Target, the putative chemotaxis protein CheW from Hoeflea: MRISDNDMLELIAFTLGDQEFCVEVISVREIRSWTPATILPHSPDHVRGVINLRGVVMPIMDLSLRLGMAASEPTQEHVIIVTRIGEQTIGLLVDSVSDIFTVATASIQPAPDVSRSVDRELIRGMIPMDDRMICFVELHALFETLESEAA

Starting minibinder: MSKLKKKLEKIEEELEEIVEELAKSNDPEDVYMTKHLYVILANFRRYRFTGNAEILIRLGRAALRLIERFKLSPELAELMEEVIDELEEENQ

This is the structural model for those sequences.
């Protein structure tokens, strides 16, 4: 199904600290509880390691740290959102999952340029809703930057 | 409360089994259901330990709608209804 400016997007909301974020549901393969990761030598700081997902080795990204926030202190209440872009799979460590919601693509607004520590390509936009302000994360950029950092 | 916690554990276990089987399917209805069940399951895991009745009631009703719409398990629907009733009594 193609998505255009007039189309609706289905998004999954999650939290990092007191802030709310989202990604496209179509890219989410599964959601599971935090599992301690096996550390990989010489990996980026925001890569906590890898886990065995039904025989497949998957890197786990500390999304809070990747976005310039405090490093996570995960517990069994924390969540791994398994995302897939093309043939690549990355587990995103987040604090909790909120809900799935739908927005019009046209309602997504540019992020304010108020933070110097966050790579702006990682943020697709902001979504204001009633009493929520949700930051839309650009998964493609996360996958691309992870590959270039590994080089 | 111990009895309620055991019911919540059973619900979680049965939802995990259902999701595991549904995740193998590419049927659009199964894909839709799986994504919503993942969210519900993640929140059951989170709030089962804290005992937040209001949130658990909301999650239970969302799960029950999916279970009934797709006729997933009459036993799970009945258990879910029992848990919702018990949580509503405590939340008063």
């Amino acid at each position: 199904m193609r998505i255009s400016d007039n189309d609706m997007l289905e998004l999954i909301a999650f939290t990092l600290g007191d802030q709310e974020f989202c990604v496209e549901v179509i890219s989410v393969r599964e959601i599971r509880s935090w599992t301690p990761a096996t550390i990989l030598p010489h990996s980026p700081d925001h890569v906590r390691g890898v886990i065995n997902l039904r025989g497949v080795v998957m890197p786990i990204m500390d999304l809070s740290l990747r976005l310039g926030m405090a490093a996570s202190e995960p517990t069994q209440e924390h969540v791994i959102i398994v995302t897939r872009i093309g043939e690549q799979t990355i587990g995103l460590l987040v604090d909790s999952v909120s809900d799935i919601f739908t927005v019009a693509t046209a309602s997504i607004q540019p992020a304010p340029d108020v933070s110097r520590s966050v790579d702006r390509e990682l943020i697709r936009g902001m979504i204001p809703m009633d009493d929520r302000m949700i930051c839309f994360v650009e998964l493609h950029a996360l996958f691309e930057t992870l590959e270039s950092e590994a080089a | 409360m111990s009895k309620l916690k055991k019911k919540l554990e059973k619900i979680e276990e049965e939802l995990e089994e259902i999701v595991e089987e549904l995740a193998k399917s590419n049927d659009p209805e199964d894909v839709y259901m799986t994504k919503h069940l993942y969210v519900i399951l993640a929140n059951f895991r989170r709030y089962r330990f804290t005992g937040n009745a209001e949130i658990l009631i909301r999650l239970g009703r969302a799960a029950l709608r999916l279970i009934e719409r797709f006729k997933l398990s009459p036993e799970l629907a009945e258990l879910m209804e029992e848990v919702i009733d018990e949580l509503e009594e405590e939340n008063q």

The structures and binding effects described here are all computed, with none measured in the lab.

## Design 1: H36R

H36R, in the binder's second helix, makes the modelled interaction stronger. Histidine packs against the target's I100. Arginine keeps that contact and adds a salt bridge to the target's E10, probably helped by its length and positive charge. This becomes the reference, the best design so far and the base for the next change.

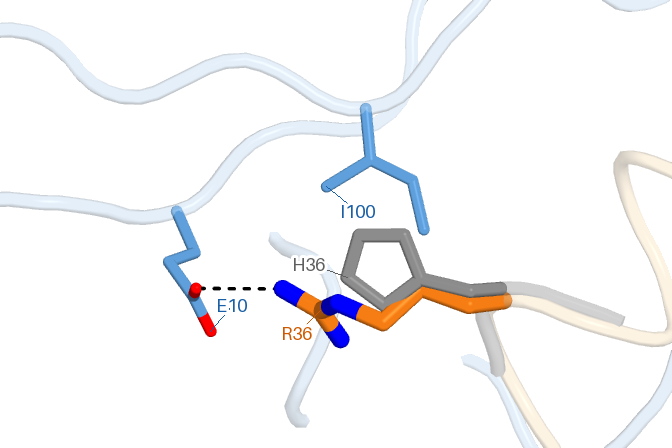
H36R beside target E10 and I100, with the old side chain gray, the new one orange and target residues blue. These views use one predicted model apiece and draw its polar contacts as dashes; the text counts only contacts that most of the models share.

## Design 2: V39A

With V39A, the modelled interaction gets much weaker. The helix 2 valine rests on the target's I100, while the alanine version has no reliable docked position. Alanine likely leaves too little hydrophobic surface to cover this patch, so V39 stays.

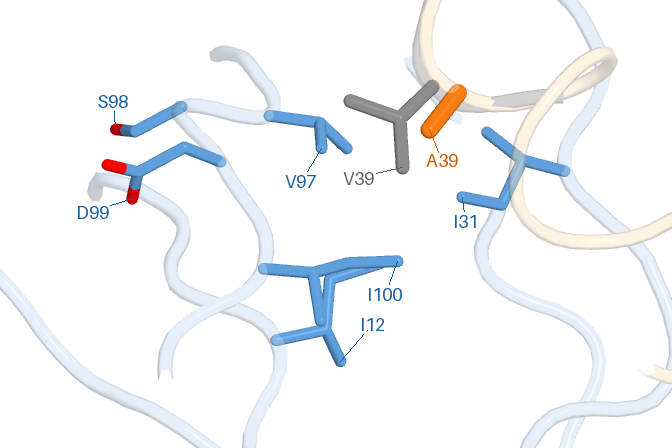
V39A, laid onto the reference pose, near target I12, V97 and I100.

## Design 3: Y38A

Next door, Y38A weakens the modelled interaction sharply. The tyrosine lies against the target's E30 and I31, and without it the binder's placement becomes uncertain. A methyl group probably cannot replace that broad contact. The change is dropped.

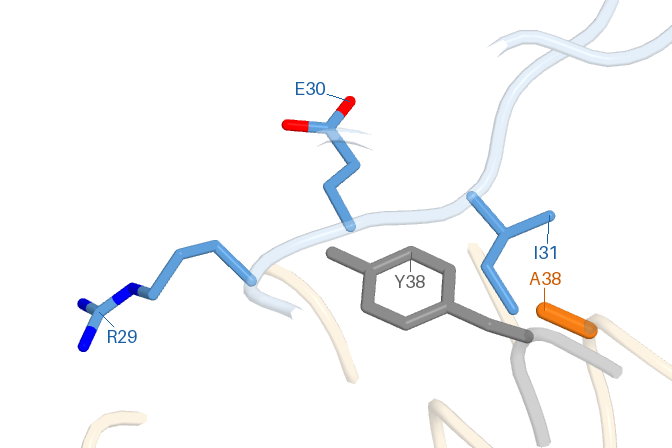
Y38A beside target R29, E30 and I31.

## Design 4: K35R

K35R gives a weaker modelled interaction. This helix 2 lysine packs against the target's V25 and hydrogen-bonds to the backbone of V25 and V28. Arginine keeps the packing and the V28 bond but loses the V25 bond. Lysine's compact tip seems to suit these backbone oxygens better, and it stays.

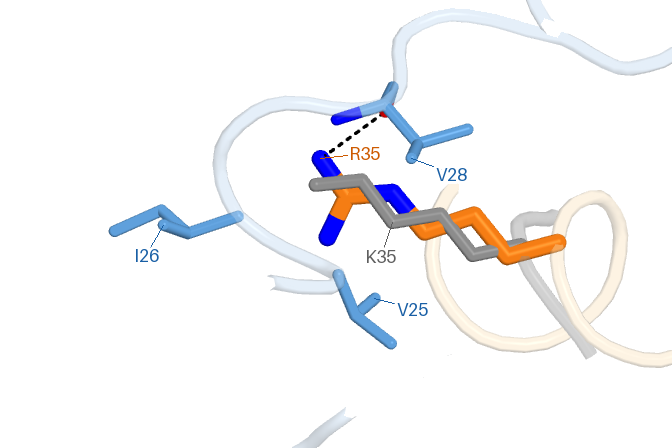
K35R near target V25, I26 and V28.

## Design 5: K35W

Changing the same residue with K35W leaves the modelled interaction far weaker. No convincing complex emerges. Tryptophan is bulky and uncharged, and probably cannot reproduce lysine's bonds to the target backbone. The reference keeps K35.

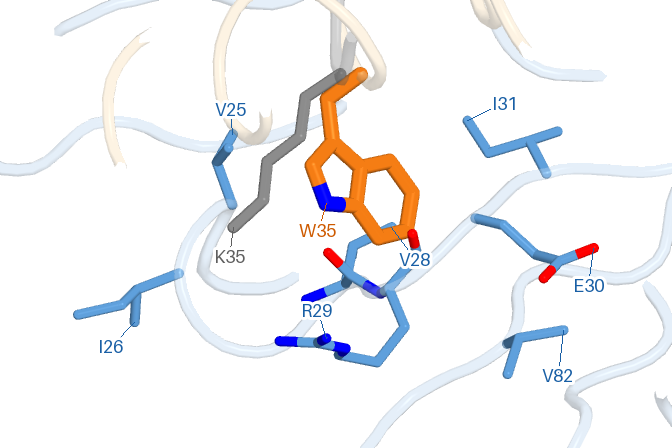
K35W, laid onto the reference pose, near target V25, V28 and I31.

## Design 6: R46N

The change R46N, further along helix 2, brings a large weakening of the modelled interaction. Arginine leans on the target's S96, whereas the asparagine version cannot be placed with confidence. Lost reach, lost charge near the target's acidic D95 and E77, or both may be responsible. R46 remains.

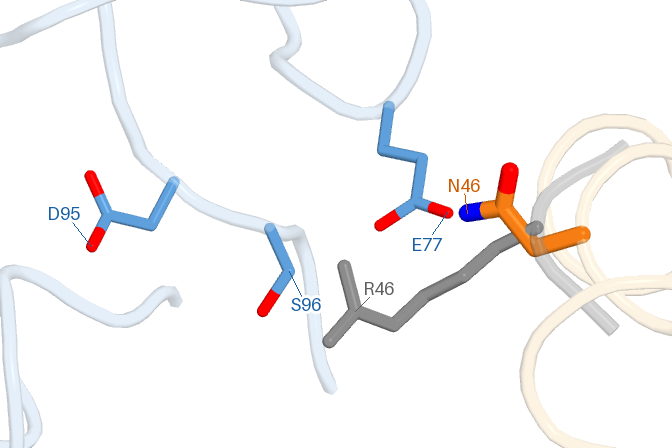
R46N, laid onto the reference pose, near target E77, D95 and S96.

## Design 7: Y32V

After Y32V, the modelled interaction is weaker. Both tyrosine and valine at this helix 2 position only graze the target's E10, so the contacts do not explain the loss. The tyrosine is kept.

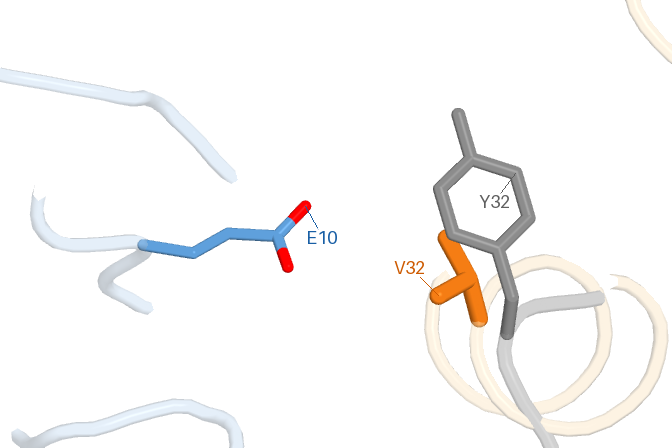
Y32V next to target E10.

## Design 8: T50S, N52K, I55K

Together, T50S, N52K and I55K leave the modelled interaction about the same. They sit in helix 2, the following loop and helix 3, respectively, and none holds a lasting contact with the target before or after. The reference is unchanged.

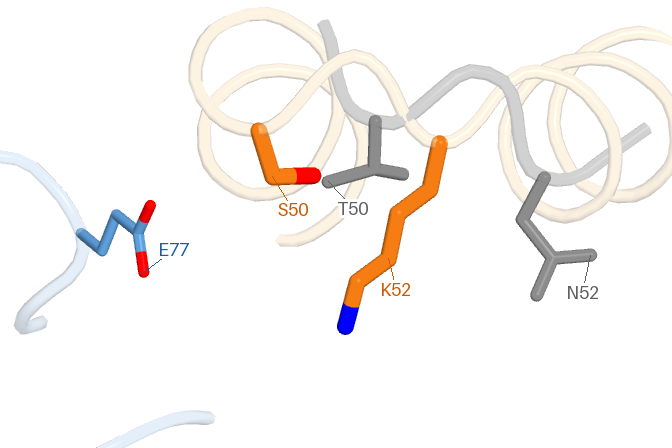
T50S and N52K, with target E77.

## Design 9: F44V, F49Y, I55K

Combining F44V, F49Y and I55K strengthens the modelled interaction. In helix 2, position 44 still makes no stable contact, but Y49 now packs against the target's Q76 and E77, which phenylalanine did not. K55 hydrogen-bonds to the backbone of the target's V97, and the binder's R46 gains a salt bridge with the target's E77.

More polar side chains plausibly suit these spots, though no single change can take the credit. All three enter the reference.

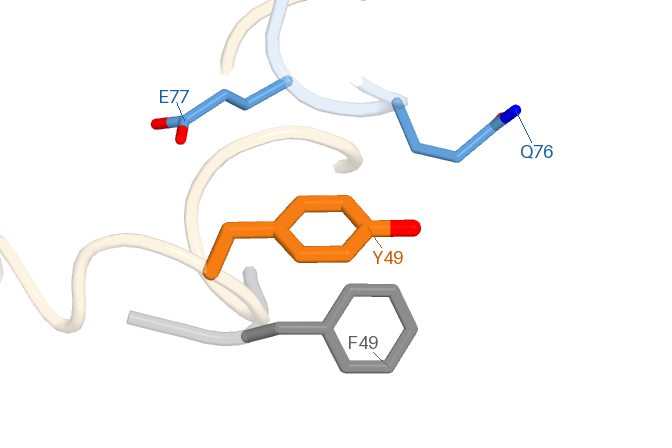
F49Y by target Q76 and E77, with the old binder laid onto the new pose.

## Design 10: L59S

L59S, in helix 3, yields a stronger modelled interaction. Serine, like leucine, only brushes the target's S98, but the contacts around it shift. The binder's K55 gains a hydrogen bond to S98, while it and the binder's N43 lose theirs to the target's V97 backbone. The binder's R58 also approaches the target's similarly charged R132.

This mixed exchange gives no clear explanation, although a small residue may let the helix settle better. S59 is carried forward.

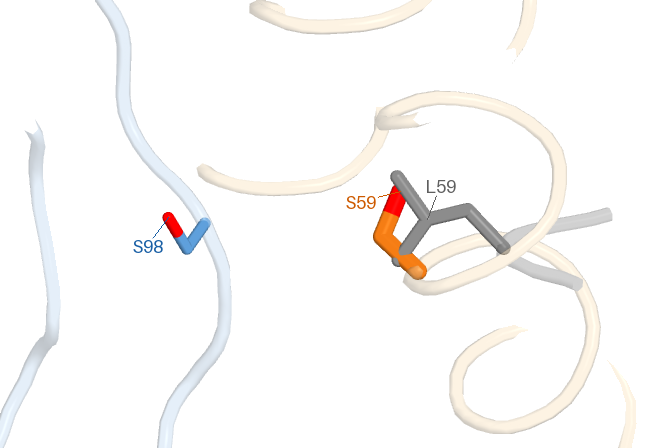
L59S beside target S98.

## Design 11: S59Q

The modelled interaction weakens with S59Q. Glutamine hydrogen-bonds to the backbone of the target's S98, but the binder's K55 loses its bond to that residue and the binder's T50 leaves the target's E77. Gains at the binder's R46 and Y49 apparently do not compensate. Serine outperforms both leucine and glutamine, suggesting that small size matters, and it stays.

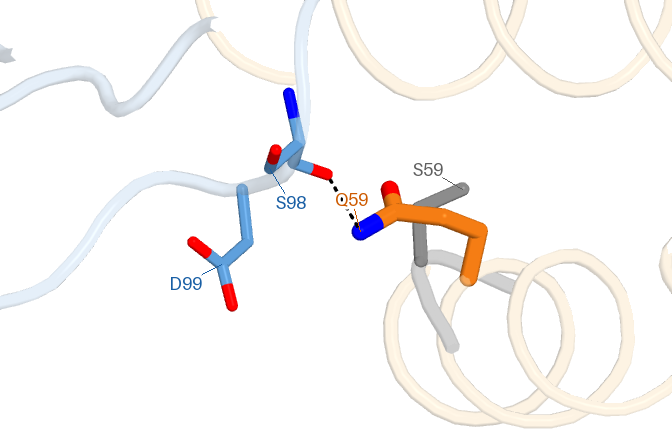
S59Q near target S98 and D99.

## Design 12: R36M

R36M makes the modelled interaction weaker. Methionine still packs against the target's I100 but cannot form the salt bridge to E10, and new packing of the binder's Y32 on E10 does not make up for it. Histidine lacked the bridge too, which points to charge pairing as arginine's advantage. R36 is retained.

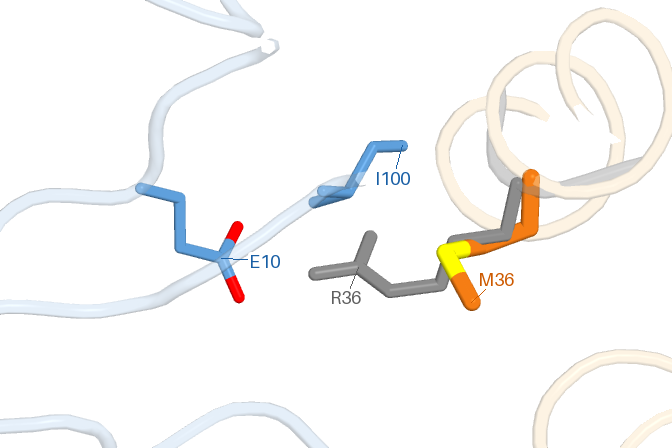
R36M with target E10 and I100.

## Design 13: Y38W

A weaker modelled interaction follows Y38W. Tryptophan keeps the contacts with the target's E30 and I31 and extends to R29, while the binder's Y49 picks up the target's E77. These additions do not account for the loss, though the larger ring may fit awkwardly. Tyrosine stays.

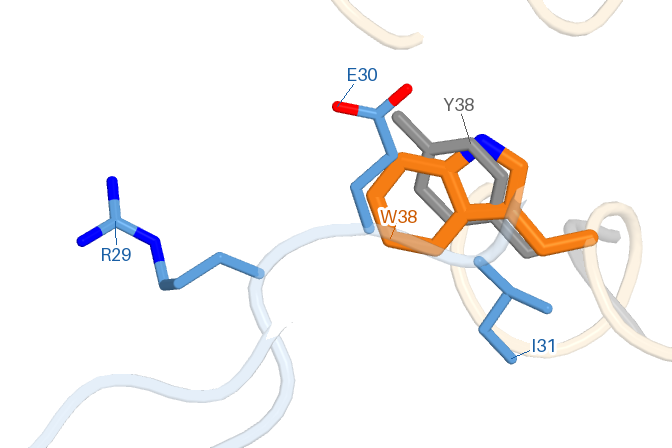
Y38W against target R29, E30 and I31.

## Design 14: K5E, Y38M, R48M

With K5E, Y38M and R48M, the modelled interaction hardly changes. Position 5 in helix 1 and position 48 in helix 2 have no persistent target contact in either form. Methionine takes over tyrosine's packing on the target's E30 and I31, and the binder's K55 loses a hydrogen bond to the target's S96. Methionine seems tolerable in this combination, but the set is not adopted.

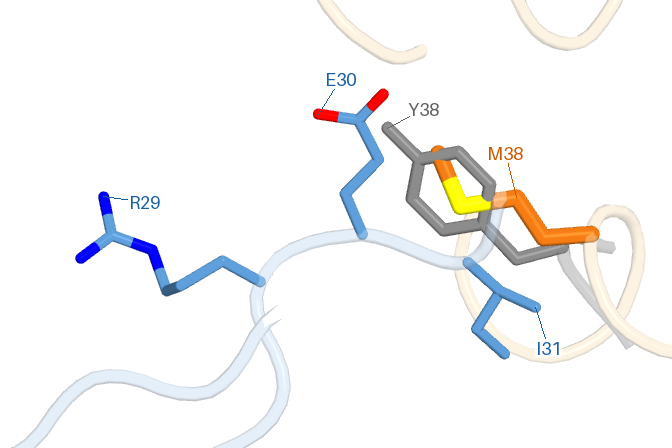
Y38M beside target R29, E30 and I31.

## Design 15: R45F

R45F, in helix 2, leaves the modelled interaction much weaker. Arginine just skims the target's S33, while phenylalanine packs against the target's Q76. The contacts do not explain so large a loss, but a nonpolar ring may be ill suited to these polar surroundings. The reference keeps R45.

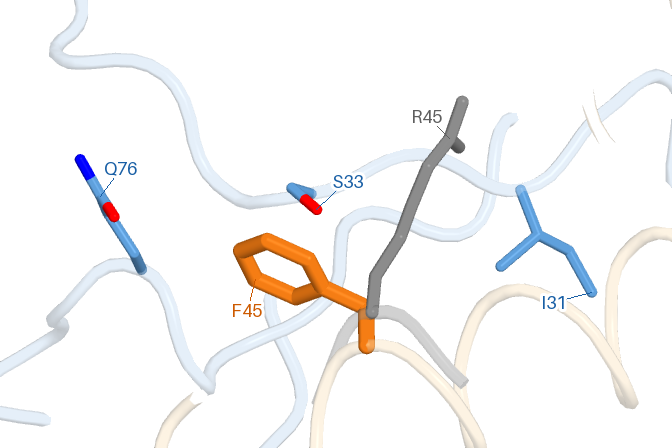
R45F near target I31, S33 and Q76.

## Design 16: R58K

Under R58K, the modelled interaction holds roughly steady. The helix 3 arginine packs against the target's R132 despite their matching charges. Lysine loses the packing but remains a nearby positive charge, so any repulsion probably persists. The change is set aside.

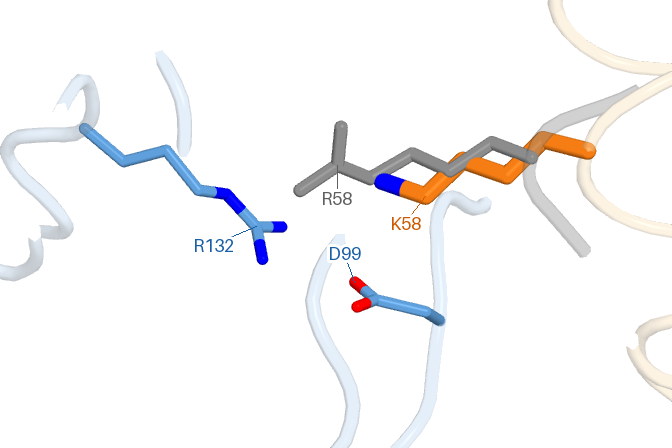
R58K with target D99 and R132.

## Design 17: N52K

On its own, N52K makes the modelled interaction stronger. Neither side chain at this loop position stays in touch with the target, but the binder's K55 regains its hydrogen bond to the target's V97 backbone. The effect may be indirect, through loop shape or charge. It may also depend on context, since design 8 included N52K with no net gain. The reference now carries K52.

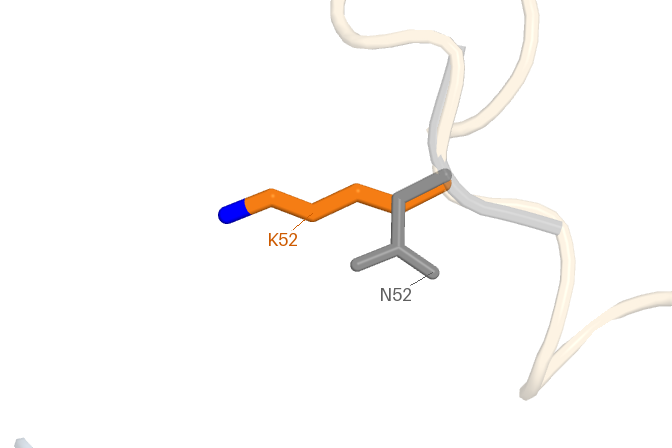
N52K, with no target residue close enough to be drawn.

## Design 18: Y38M, T50S, E88D

The combination of Y38M, T50S and E88D weakens the modelled interaction. M38 still packs against the target's E30 and I31, and S50 against its E77, which the binder's R46 now touches too. Position 88 in helix 4 has no lasting contact either way. However, the binder's N43 loses a hydrogen bond to the target's S98 backbone, and the binder's K55 stops packing on the target's V97. These losses may matter, but cannot be pinned on one change. None of the three is kept.

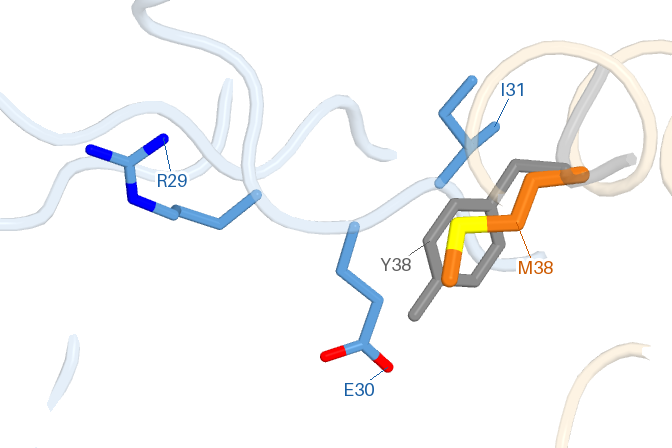
Y38M near target R29, E30 and I31.

## What this target wants

The best overall is design 17, carrying H36R, F44V, F49Y, N52K, I55K and L59S. Its modelled interaction is far stronger than the starting design's, and its interface is predicted with confidence.

Final sequence: MSKLKKKLEKIEEELEEIVEELAKSNDPEDVYMTKRLYVILANVRRYRYTGKAEKLIRSGRAALRLIERFKLSPELAELMEEVIDELEEENQ

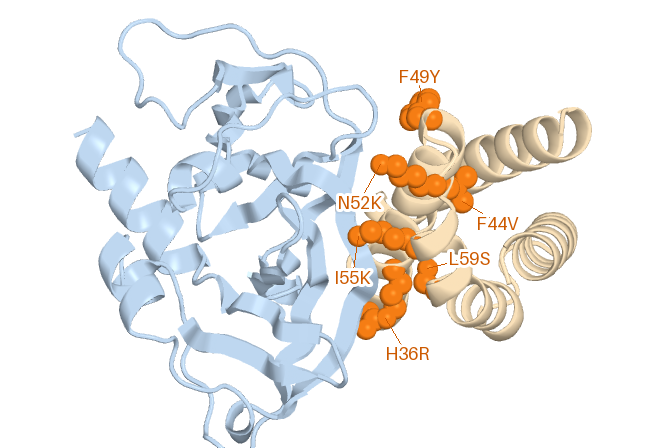
The final complex, with the target pale blue, the binder pale orange and side chains that differ from the start as orange spheres.

Binder helix 2 carries most of the interface. The predictions favor lysine at 35 for the backbone of the target's V25 and V28, and arginine at 36 to pair with E10 while covering I100. They favor tyrosine at 38 against the target's E30 and I31, hydrophobic valine at 39 against its I12 and I100, and long, charged arginines at 45 and 46, the latter resting on its S96.

Around this core, the binder's N43 bonds to the target's S98 backbone, and its Y49 and T50 meet the target's Q76 and E77. From helix 3, K55 hydrogen-bonds along the target's S96 to S98, though neither it nor Y49 was tested alone. The predictions also prefer a small serine at binder position 59, lysine at 52 and tyrosine over valine at 32.

They argue against shrinking binder residues 38 or 39 to alanine, removing the charge at 36, 45 or 46, and adding bulk at 35, 38 or 59. A new contact alone is not enough: Y38W, R45F and S59Q each make one, and each weakens predicted binding.